Student: This site on a HAD-IA family hydrolase from Aliikangiella mixes greasy methionines and tyrosines with acidic and basic side chains. How can a 64-residue minibinder cover the one kind while accommodating the other?

Target: MKLHNPYSFVIFDWDGTIMDSTDRIVNAMRKSAKNIGLTIPSESDVKGIIGLSMQACMDRLFPQADEEERAALLEEYRFQYVEGDNTPTPLFEGVIESLEWLKSHDILIAVATGKSRVGLERVLREVDLLNYFHSSICADEAAGKPHPEMVQRLMEGAGFKPLQTLVVGDSVHDLHMAKNAGVDAIGVTSGANQHHELDPLSPIAIFENVVELKPWLETRHS

Starting binder: MKAYEYKNFILILSKDGAFAFKELSGKLHELEVKGFRELMDIAEDFDEISPEEAEERMRRYGAA

Co-folded model of the target and the binder:
């Protein structure tokens, strides 16, 4: 099908947009609580705090933990997430099909992520996508979100103008980055921020996840 | 207290919380570590360094 949409270049965030790290966070947190002798929170309780501040997370999950126990949990969580836990971080259901659709319609796709280059390459390798995206830019390579540099450099490298470029992300930082670069953005509620947090930044749409992009693009040219 | 580094990043985990810094244009800029998910964006691939080494790097870039 021939699309009559203006976007030729789509820049995705990774965590919470393409990759679902929810189960890894839950298991790392529960293992951490167990290992340092705190009450092990339920899976649902941990899922409920993923979008909250670190202080709010600690207060909600471990209200009786003192400062030393909270510090120990933080250190153990990092260890469990990085080394001690092997829970997969799969792509969100339907995302590969959505990305394939974009590529088949001559839309280039890229990644702008808060991960390091080493971190992005590791997760891309795990899902067999190492050379899949046209380009990517990582936190160790540019000014971090919400600074527009990541978007600006990706556009320059791919040869697209702001009006041809779309940012898709799950956080207010993604939407601010797009605004600062003069680029349209779509928010997704599959990650860090909820609809009511994304909406004030005036994205051109808000989806539950990336799979809604195809039908949305298809209806815009009718 | 534990400290970690990756290229121009420093991460500090302590009883006061998680603090991350990135060197940019010769200055050290504090990064927001909002929650547990965002912590791992920063920390996942860092190498541990001694607290003394972390303090020296922060002093070199003028961070307090």
């Amino acid at each position: 099908m021939k699309l009559h949409n203006p976007y030729s270049f789509v820049i995705f965030d990774w965590d919470g947009t393409i990759m679902d790290s929810t189960d890894r966070i839950v298991n790392a947190m529960r293992k951490s609580a167990k290992n340092i002798g705190l009450t092990i929170p339920s899976e649902s309780d941990v899922k409920g705090i993923i979008g909250l501040s670190m202080q709010a997370c600690m207060d909600r999950l471990f209200p009786q933990a003192d400062e030393e126990e909270r510090a120990a949990l933080l250190e153990e969580y990092r260890f469990q997430y990085v080394e001690g836990d092997n829970t997969p971080t799969p792509l969100f259901e339907g995302v590969i099909e959505s990305l394939e659709w974009l590529k088949s319609h001559d839309i280039l796709i890229a990644v702008a992520t808060g991960k390091s280059r080493v971190g992005l390459e590791r997760v891309l390798r795990e899902v067999d996508l190492l050379n899949y995206f046209h380009s990517s830019i990582c936190a160790d390579e540019a000014a971090g979100k919400p600074h527009p540099e990541m978007v600006q450099r990706l556009m320059e490298g791919a040869g697209f103008k702001p009006l041809q470029t779309l940012v898709v992300g799950d956080s207010v930082h993604d939407l601010h980055m797009a605004k600062n670069a003069g680029v349209d953005a779509i928010g997704v509620t599959s990650g860090a921020n909820q609809h009511h947090e994304l909406d004030p930044l005036s994205p051109i749409a808000i989806f539950e996840n990336v799979v809604e992009l195809k039908p949305w693009l298809e209806t815009r040219h009718s | 207290m534990k400290a970690y580094e990756y290229k121009n990043f420093i991460l500090i985990l302590s009883k006061d919380g998680a603090f991350a810094f990135k060197e940019l244009s010769g200055k050290l800029h504090e990064l927001e570590v909002k929650g547990f998910r965002e912590l791992m964006d920063i920390a996942e691939d860092f190498d541990e360094i001694s607290p003394e080494e972390a303090e020296e790097r922060m002093r070199r870039y003028g961070a307090a």

Tutor: We can judge only from predictions. Every structure and binding effect here is computed, not measured.

Student: Take serine in place of the binder's Gly35, glutamine in place of Asp41 and glutamate in place of Ala43. Gly35 grazes the target's Leu52 to Met54, Asp41 lies near its Asp15, and Ala43 rests on its Arg78, hydrogen-bonding through the backbone. Does this variant lose affinity?

Tutor: No, it is predicted to gain affinity and becomes the parent sequence. Gln41 hydrogen-bonds to the target's Asp15, Glu43 forms salt bridges with its Lys115 and Arg122, and Ser35 makes only light contact. Relieved repulsion and paired charges may both help, but their shares are unknown.

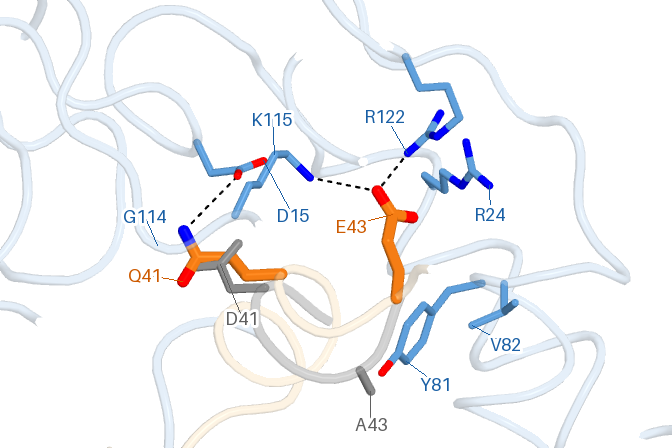
Glutamine in place of Asp41 and glutamate in place of Ala43, with old side chains gray, new ones orange and target residues, including Asp15, Lys115 and Arg122, blue. These views use one predicted model apiece and draw its polar contacts as dashes; the text goes by what most predictions agree on, which may be fewer bonds.

Student: Give a verdict on methionine in place of Val33, valine in place of Glu43 and tyrosine in place of Phe46. Besides Glu43's salt bridges, Val33 brushes the target's Met54 and Phe46 its Arg78. Tighter, looser or the same?

Tutor: Far looser in the prediction, with no reliable bound structure, so the parent stays. Valine cannot form salt bridges, a plausible cost, though the other mutations may contribute.

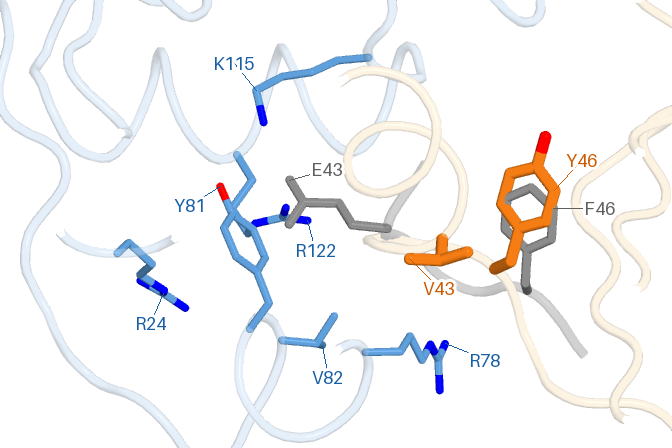
Valine in place of Glu43 and tyrosine in place of Phe46, with the target's Arg78, Lys115 and Arg122.

Student: Consider lysine in place of Leu11, valine in place of Phe36 and tyrosine in place of Asp45. Leu11 skims the target's Arg78, Phe36 nestles among its Met29, Met54, Cys57, Met58, Leu74 and Tyr77, and Asp45 has no steady partner. Should this bind worse than the parent?

Tutor: Yes, it is expected to bind much worse, and its placement is uncertain. Valine may underfill that hydrophobic pocket, and lysine may be repelled by Arg78.

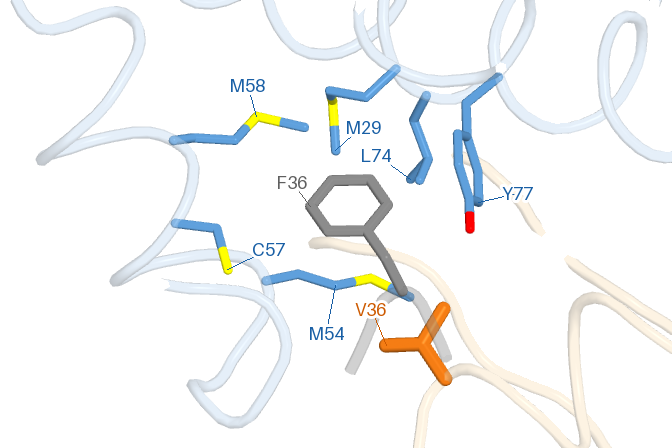
Valine in place of Phe36, laid onto the parent's pose amid the target's Met29, Met54, Cys57, Met58 and Tyr77.

Student: What about arginine in place of Tyr4, valine in place of Ala18 and tyrosine in place of Glu44? The old residues lie against the target's Arg78 and Met54 and hydrogen-bond to its Ser116, respectively. Is affinity lost?

Tutor: Yes, predicted affinity falls sharply, leaving no trustworthy complex. Arginine facing arginine, or crowding by the larger valine and tyrosine, could be responsible.

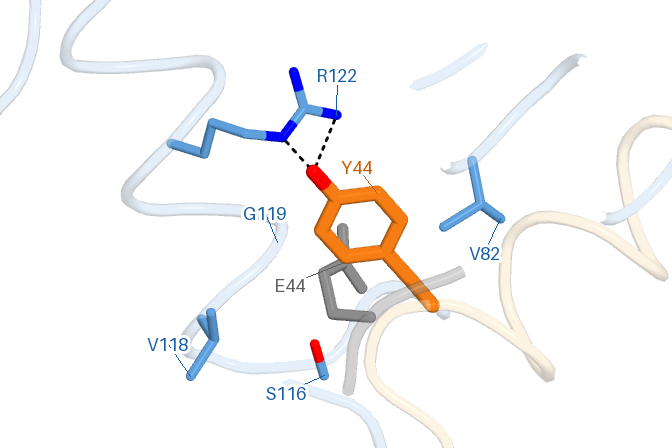
Tyrosine in place of Glu44, near the target's Ser116, Val118 and Arg122.

Student: Now tyrosine in place of Phe9, leucine in place of Ile42 and methionine in place of Phe46. Phe9 leans on the target's Asp140, Ile42's backbone hydrogen-bonds to its Tyr81, and Phe46 brushes its Arg78. Your verdict?

Tutor: Tighter, as modelled, so this is the new parent. Tyr9 adds a hydrogen bond to the backbone of Asp140, while Leu42 and Met46 keep the old contacts. That bond is a visible difference, but no single mutation can be credited.

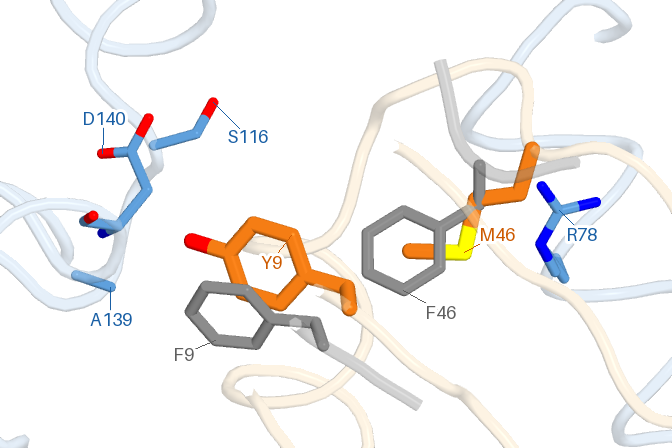
Tyrosine in place of Phe9 and methionine in place of Phe46, with the target's Asp140 and Arg78.

Student: The binder's Leu13 lies against the target's Glu75 and Arg78. Should alanine in place of Leu13 bind worse than the parent?

Tutor: Yes, far worse by prediction, with no dependable binding arrangement. Charged side chains have nonpolar stems, which leucine probably covers and alanine cannot reach. Leucine may also support the binder's own fold.

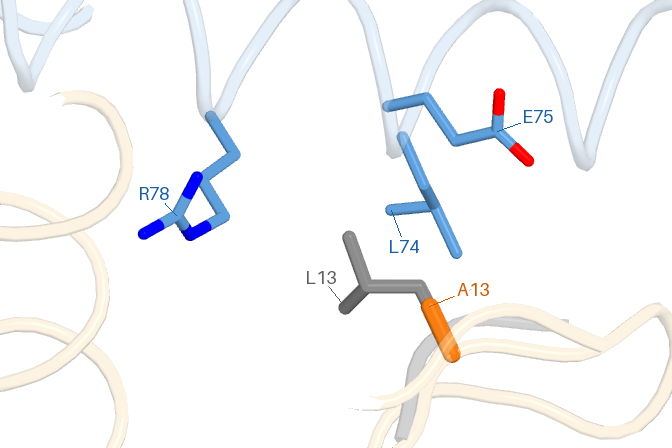
Alanine in place of Leu13, laid onto the parent's pose beside the target's Leu74, Glu75 and Arg78.

Student: Leu42 hydrogen-bonds through its backbone to the target's Tyr81. Does isoleucine in place of Leu42 cost affinity?

Tutor: No, computed affinity is about the same, and the parent keeps leucine. The bond persists, presumably because either isomer presents the same backbone.

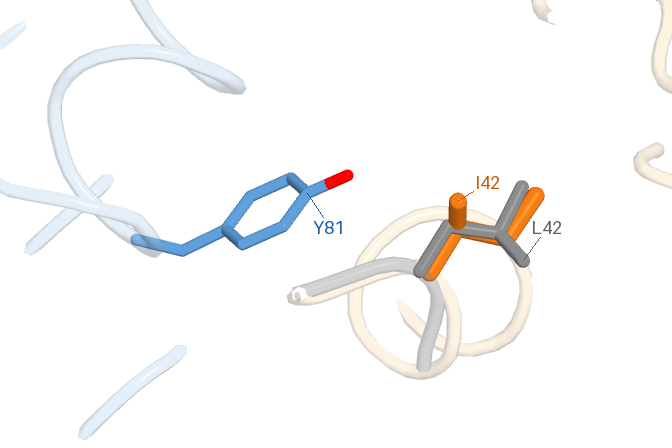
Isoleucine in place of Leu42, beside the target's Tyr81.

Student: Tyr9 rests on the target's Asp140 and hydrogen-bonds to its backbone. Is methionine in place of Tyr9 tighter, looser or the same?

Tutor: Predicted tighter, and it is carried forward. Met9 keeps the packing without the hydrogen bond, so that bond is dispensable. Elsewhere, the binder's Tyr6 meets the target's Val118, and its Arg37 bonds to the backbone of the target's Asp15. A flexible chain may let the binder settle better, though the local contacts don't explain the gain.

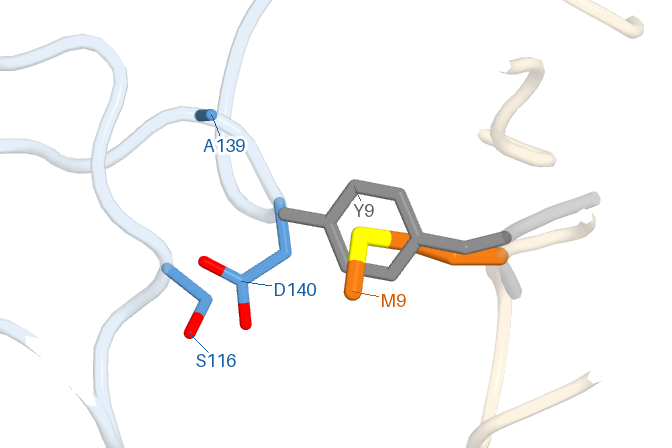
Methionine in place of Tyr9, near the target's Ala139 and Asp140.

Student: Take lysine in place of Ser14, glutamate in place of Ser35 and aspartate in place of Gln41. Ser14 grazes the target's Ala71 and Leu74, and Ser35 its Ile50, Leu52 and Met54. Gln41 bonds to its Asp15 and touches Gly114 and Lys115. Should we expect worse binding?

Tutor: Yes, much worse, and no convincing complex emerges. Aspartate would again face the acidic Asp15, while the other mutations put charges beside nonpolar surface. Any of these could hurt.

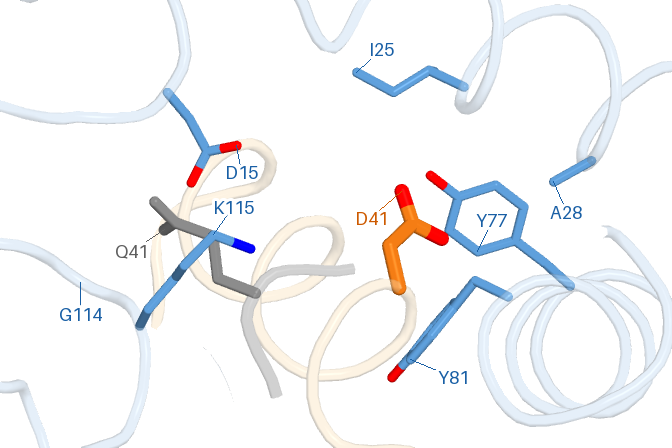
Aspartate in place of Gln41, laid onto the parent's pose near the target's Asp15, Gly114 and Lys115.

Student: With Met9 in the parent, Leu42 still makes its backbone bond to the target's Tyr81. Does isoleucine in place of Leu42 lose affinity here?

Tutor: No, predicted affinity is essentially preserved, and leucine stays. Contacts shuffle elsewhere, but the backbone bond holds, again suggesting that the branching matters little.

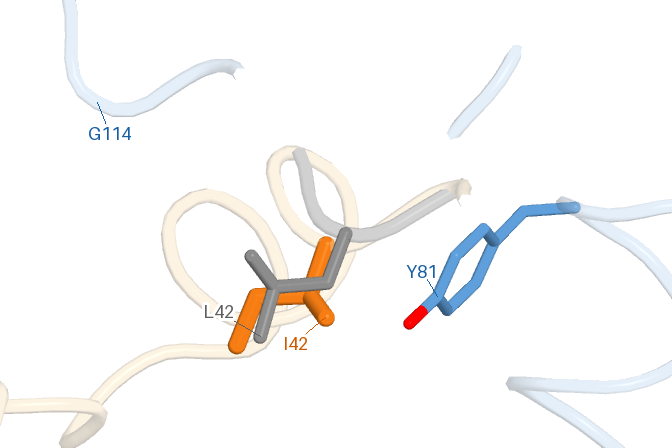
Isoleucine in place of Leu42, with the target's Tyr81 and Gly114.

Student: Give a verdict on arginine in place of Lys22, threonine in place of Lys34 and valine in place of Met40. Lys22 bonds to the target's backbone at Ala139 and Ala142, Lys34 pairs backbone to backbone with its Met54, and Met40 touches its Arg24, Ile25 and Tyr81.

Tutor: Far looser, as computed, so the parent stands. Arg22 and Thr34 retain those hydrogen bonds, while Val40 touches the target's Tyr77 and Tyr81 but misses Arg24 and Ile25. Shorter reach may matter, though the contacts don't fully explain so large a drop.

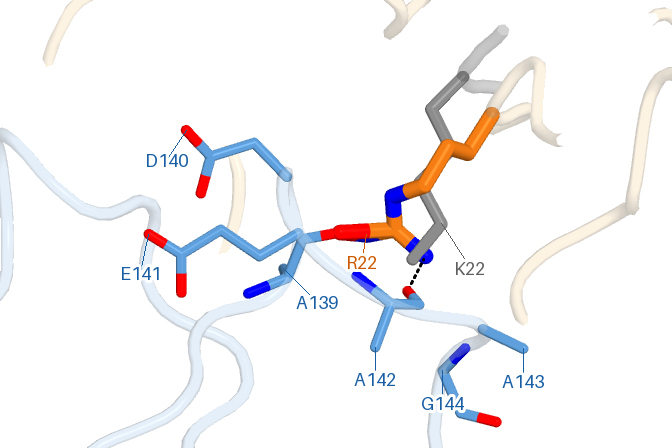
Arginine in place of Lys22, near the target's Ala139, Asp140 and Ala142.

Student: Consider arginine in place of Leu13, alanine in place of Glu32 and lysine in place of Glu43. Leu13 covers the target's Glu75 and Arg78, Glu32 touches its His173, and Glu43 pairs with its Arg122. Should this bind worse than the parent?

Tutor: Yes, it should bind far worse, and the prediction finds no secure placement. Both new positive charges would meet a basic part of the target, so repulsion is a reasonable suspect.

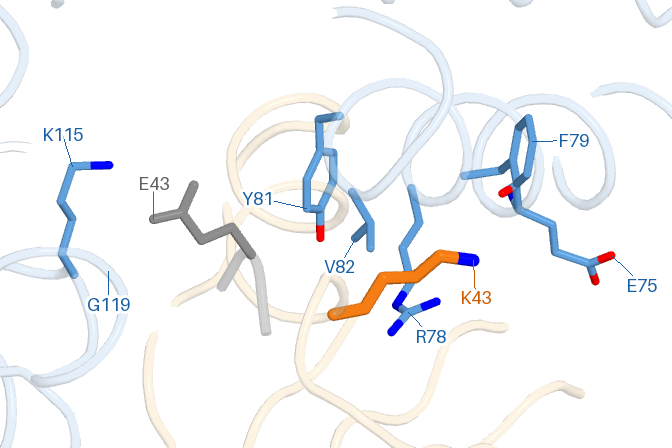
Lysine in place of Glu43, laid onto the parent's pose with the target's Arg78, Tyr81 and Lys115.

Student: What about serine in place of Asn8, valine in place of Leu11 and isoleucine in place of Leu39? Asn8 bonds to the target's Asp140 backbone, Leu11 skims its Arg78 and Tyr81, and Leu39 fits against its Met54, Tyr77 and Tyr81. Does affinity fall?

Tutor: Yes, steeply in the prediction, with no credible bound structure. The mutations look mild, but serine and valine are shorter, and isoleucine branches nearer the backbone, which may spoil the fit. The culprit is unresolved.

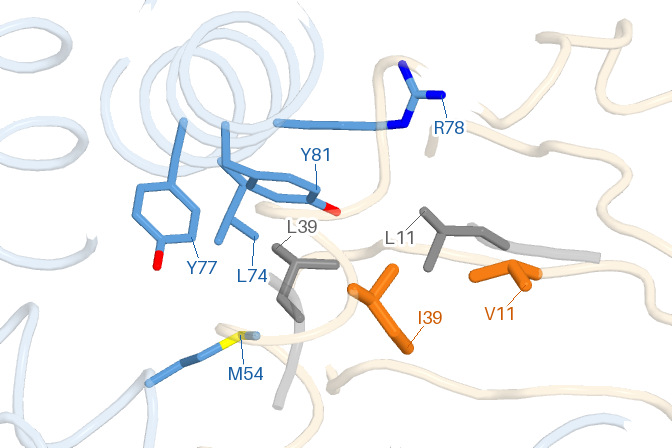
Isoleucine in place of Leu39 and valine in place of Leu11, laid onto the parent's pose near the target's Met54, Tyr77, Arg78 and Tyr81.

Student: Now leucine in place of Ala20, glutamate in place of Leu31 and serine in place of Arg37. Ala20 has no steady partner, and Leu31 touches the target's Ala139. Arg37 contacts its Asp15 and Ile25 and forms a salt bridge with Asp170. Tighter, looser or the same?

Tutor: Predicted tighter, making this the parent. Glu31 and Ser37 hydrogen-bond to the target's backbone at Gly144 and Ile50, respectively, while Leu20 finds no lasting contact. The binder's Lys34 also reaches the target's Lys145 and His173, though Gln41 loses its bond to Asp15. Together, the new contacts may outweigh the lost salt bridge.

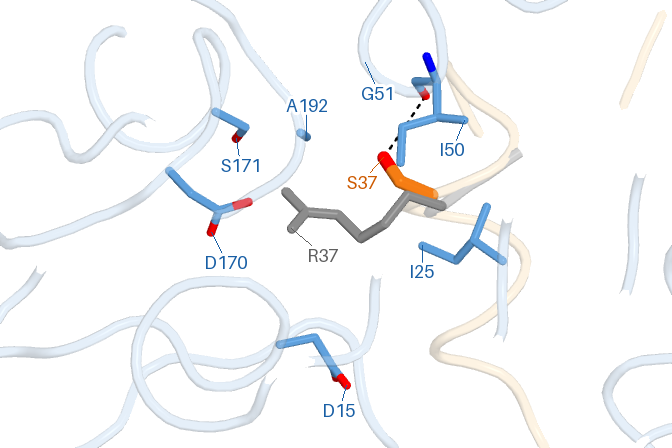
Serine in place of Arg37, with the target's Asp15, Ile50 and Asp170.

Student: Phe36 sits among the target's Met29, Met54, Cys57, Met58 and Tyr77. Should alanine in place of Phe36 bind worse than the parent?

Tutor: Yes, predicted binding is much weaker, with no well-defined complex. As a lone mutation, it suggests that the pocket needs a large hydrophobic occupant, consistent with the earlier valine variant.

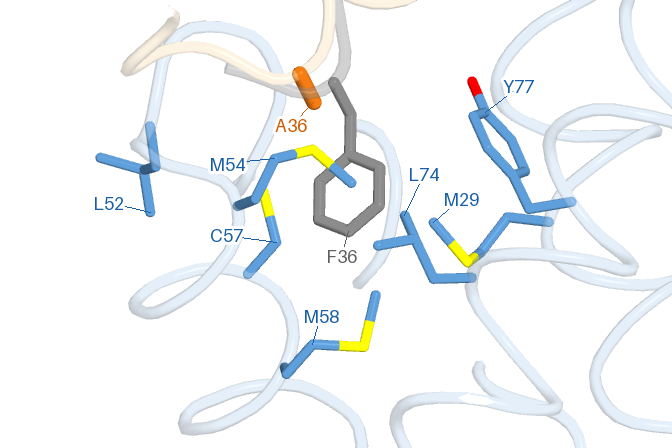
Alanine in place of Phe36, laid among the target's Met29, Met54, Cys57, Met58 and Tyr77.

Student: Gln41 now touches the target's Asp15, Gly114 and Lys115 and bonds to the Gly114 backbone. Does aspartate in place of Gln41, alone, lose affinity?

Tutor: Yes, the computed loss is large, so glutamine stays. Asp41 still touches Gly114 and Lys115, but loses the hydrogen bond and sits close to Asp15. Like-charge repulsion would fit every variant at this position.

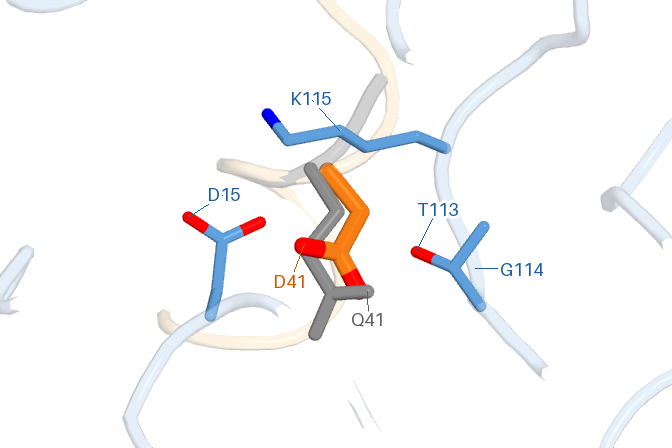
Aspartate in place of Gln41, beside the target's Asp15, Gly114 and Lys115.

Student: Which design comes out best?

Tutor: The parent that gained Leu20, Glu31 and Ser37, which also carries Met9, Ser35, Gln41, Leu42, Glu43 and Met46. It is predicted to bind far better than the starting design, with a confidently modelled interface.

Final binder: MKAYEYKNMILILSKDGAFLFKELSGKLHEEEVKSFSELMQLEEDMDEISPEEAEERMRRYGAA

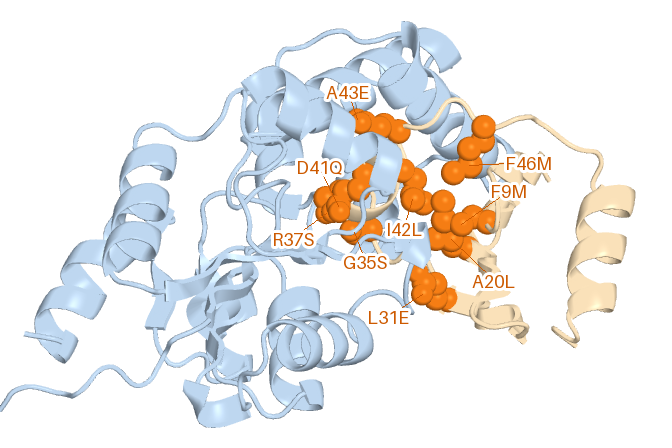
The whole final complex, with the target pale blue, the binder pale orange and side chains that differ from the start as orange spheres.

Student: So what does this target want from a binder?

Tutor: The predictions most clearly favor a large hydrophobic residue at binder position 36 for the methionine-rich pocket, leucine at 13 against the target's Leu74, Glu75 and Arg78, and neutral, polar glutamine at 41 beside its Asp15. Methionine beats tyrosine at 9, and 42 accepts leucine or isoleucine.

Grouped mutations give weaker support for glutamate at 43 facing the target's Lys115 and Arg122, Leu39 and Met40 against its Tyr81, and Glu31 and Ser37 bonding to its backbone. The predictions argue against shrinking the side chains at 13 or 36, against an acid at 41 and, less certainly, against positive charges facing the target's Arg78, Lys115 or Arg122.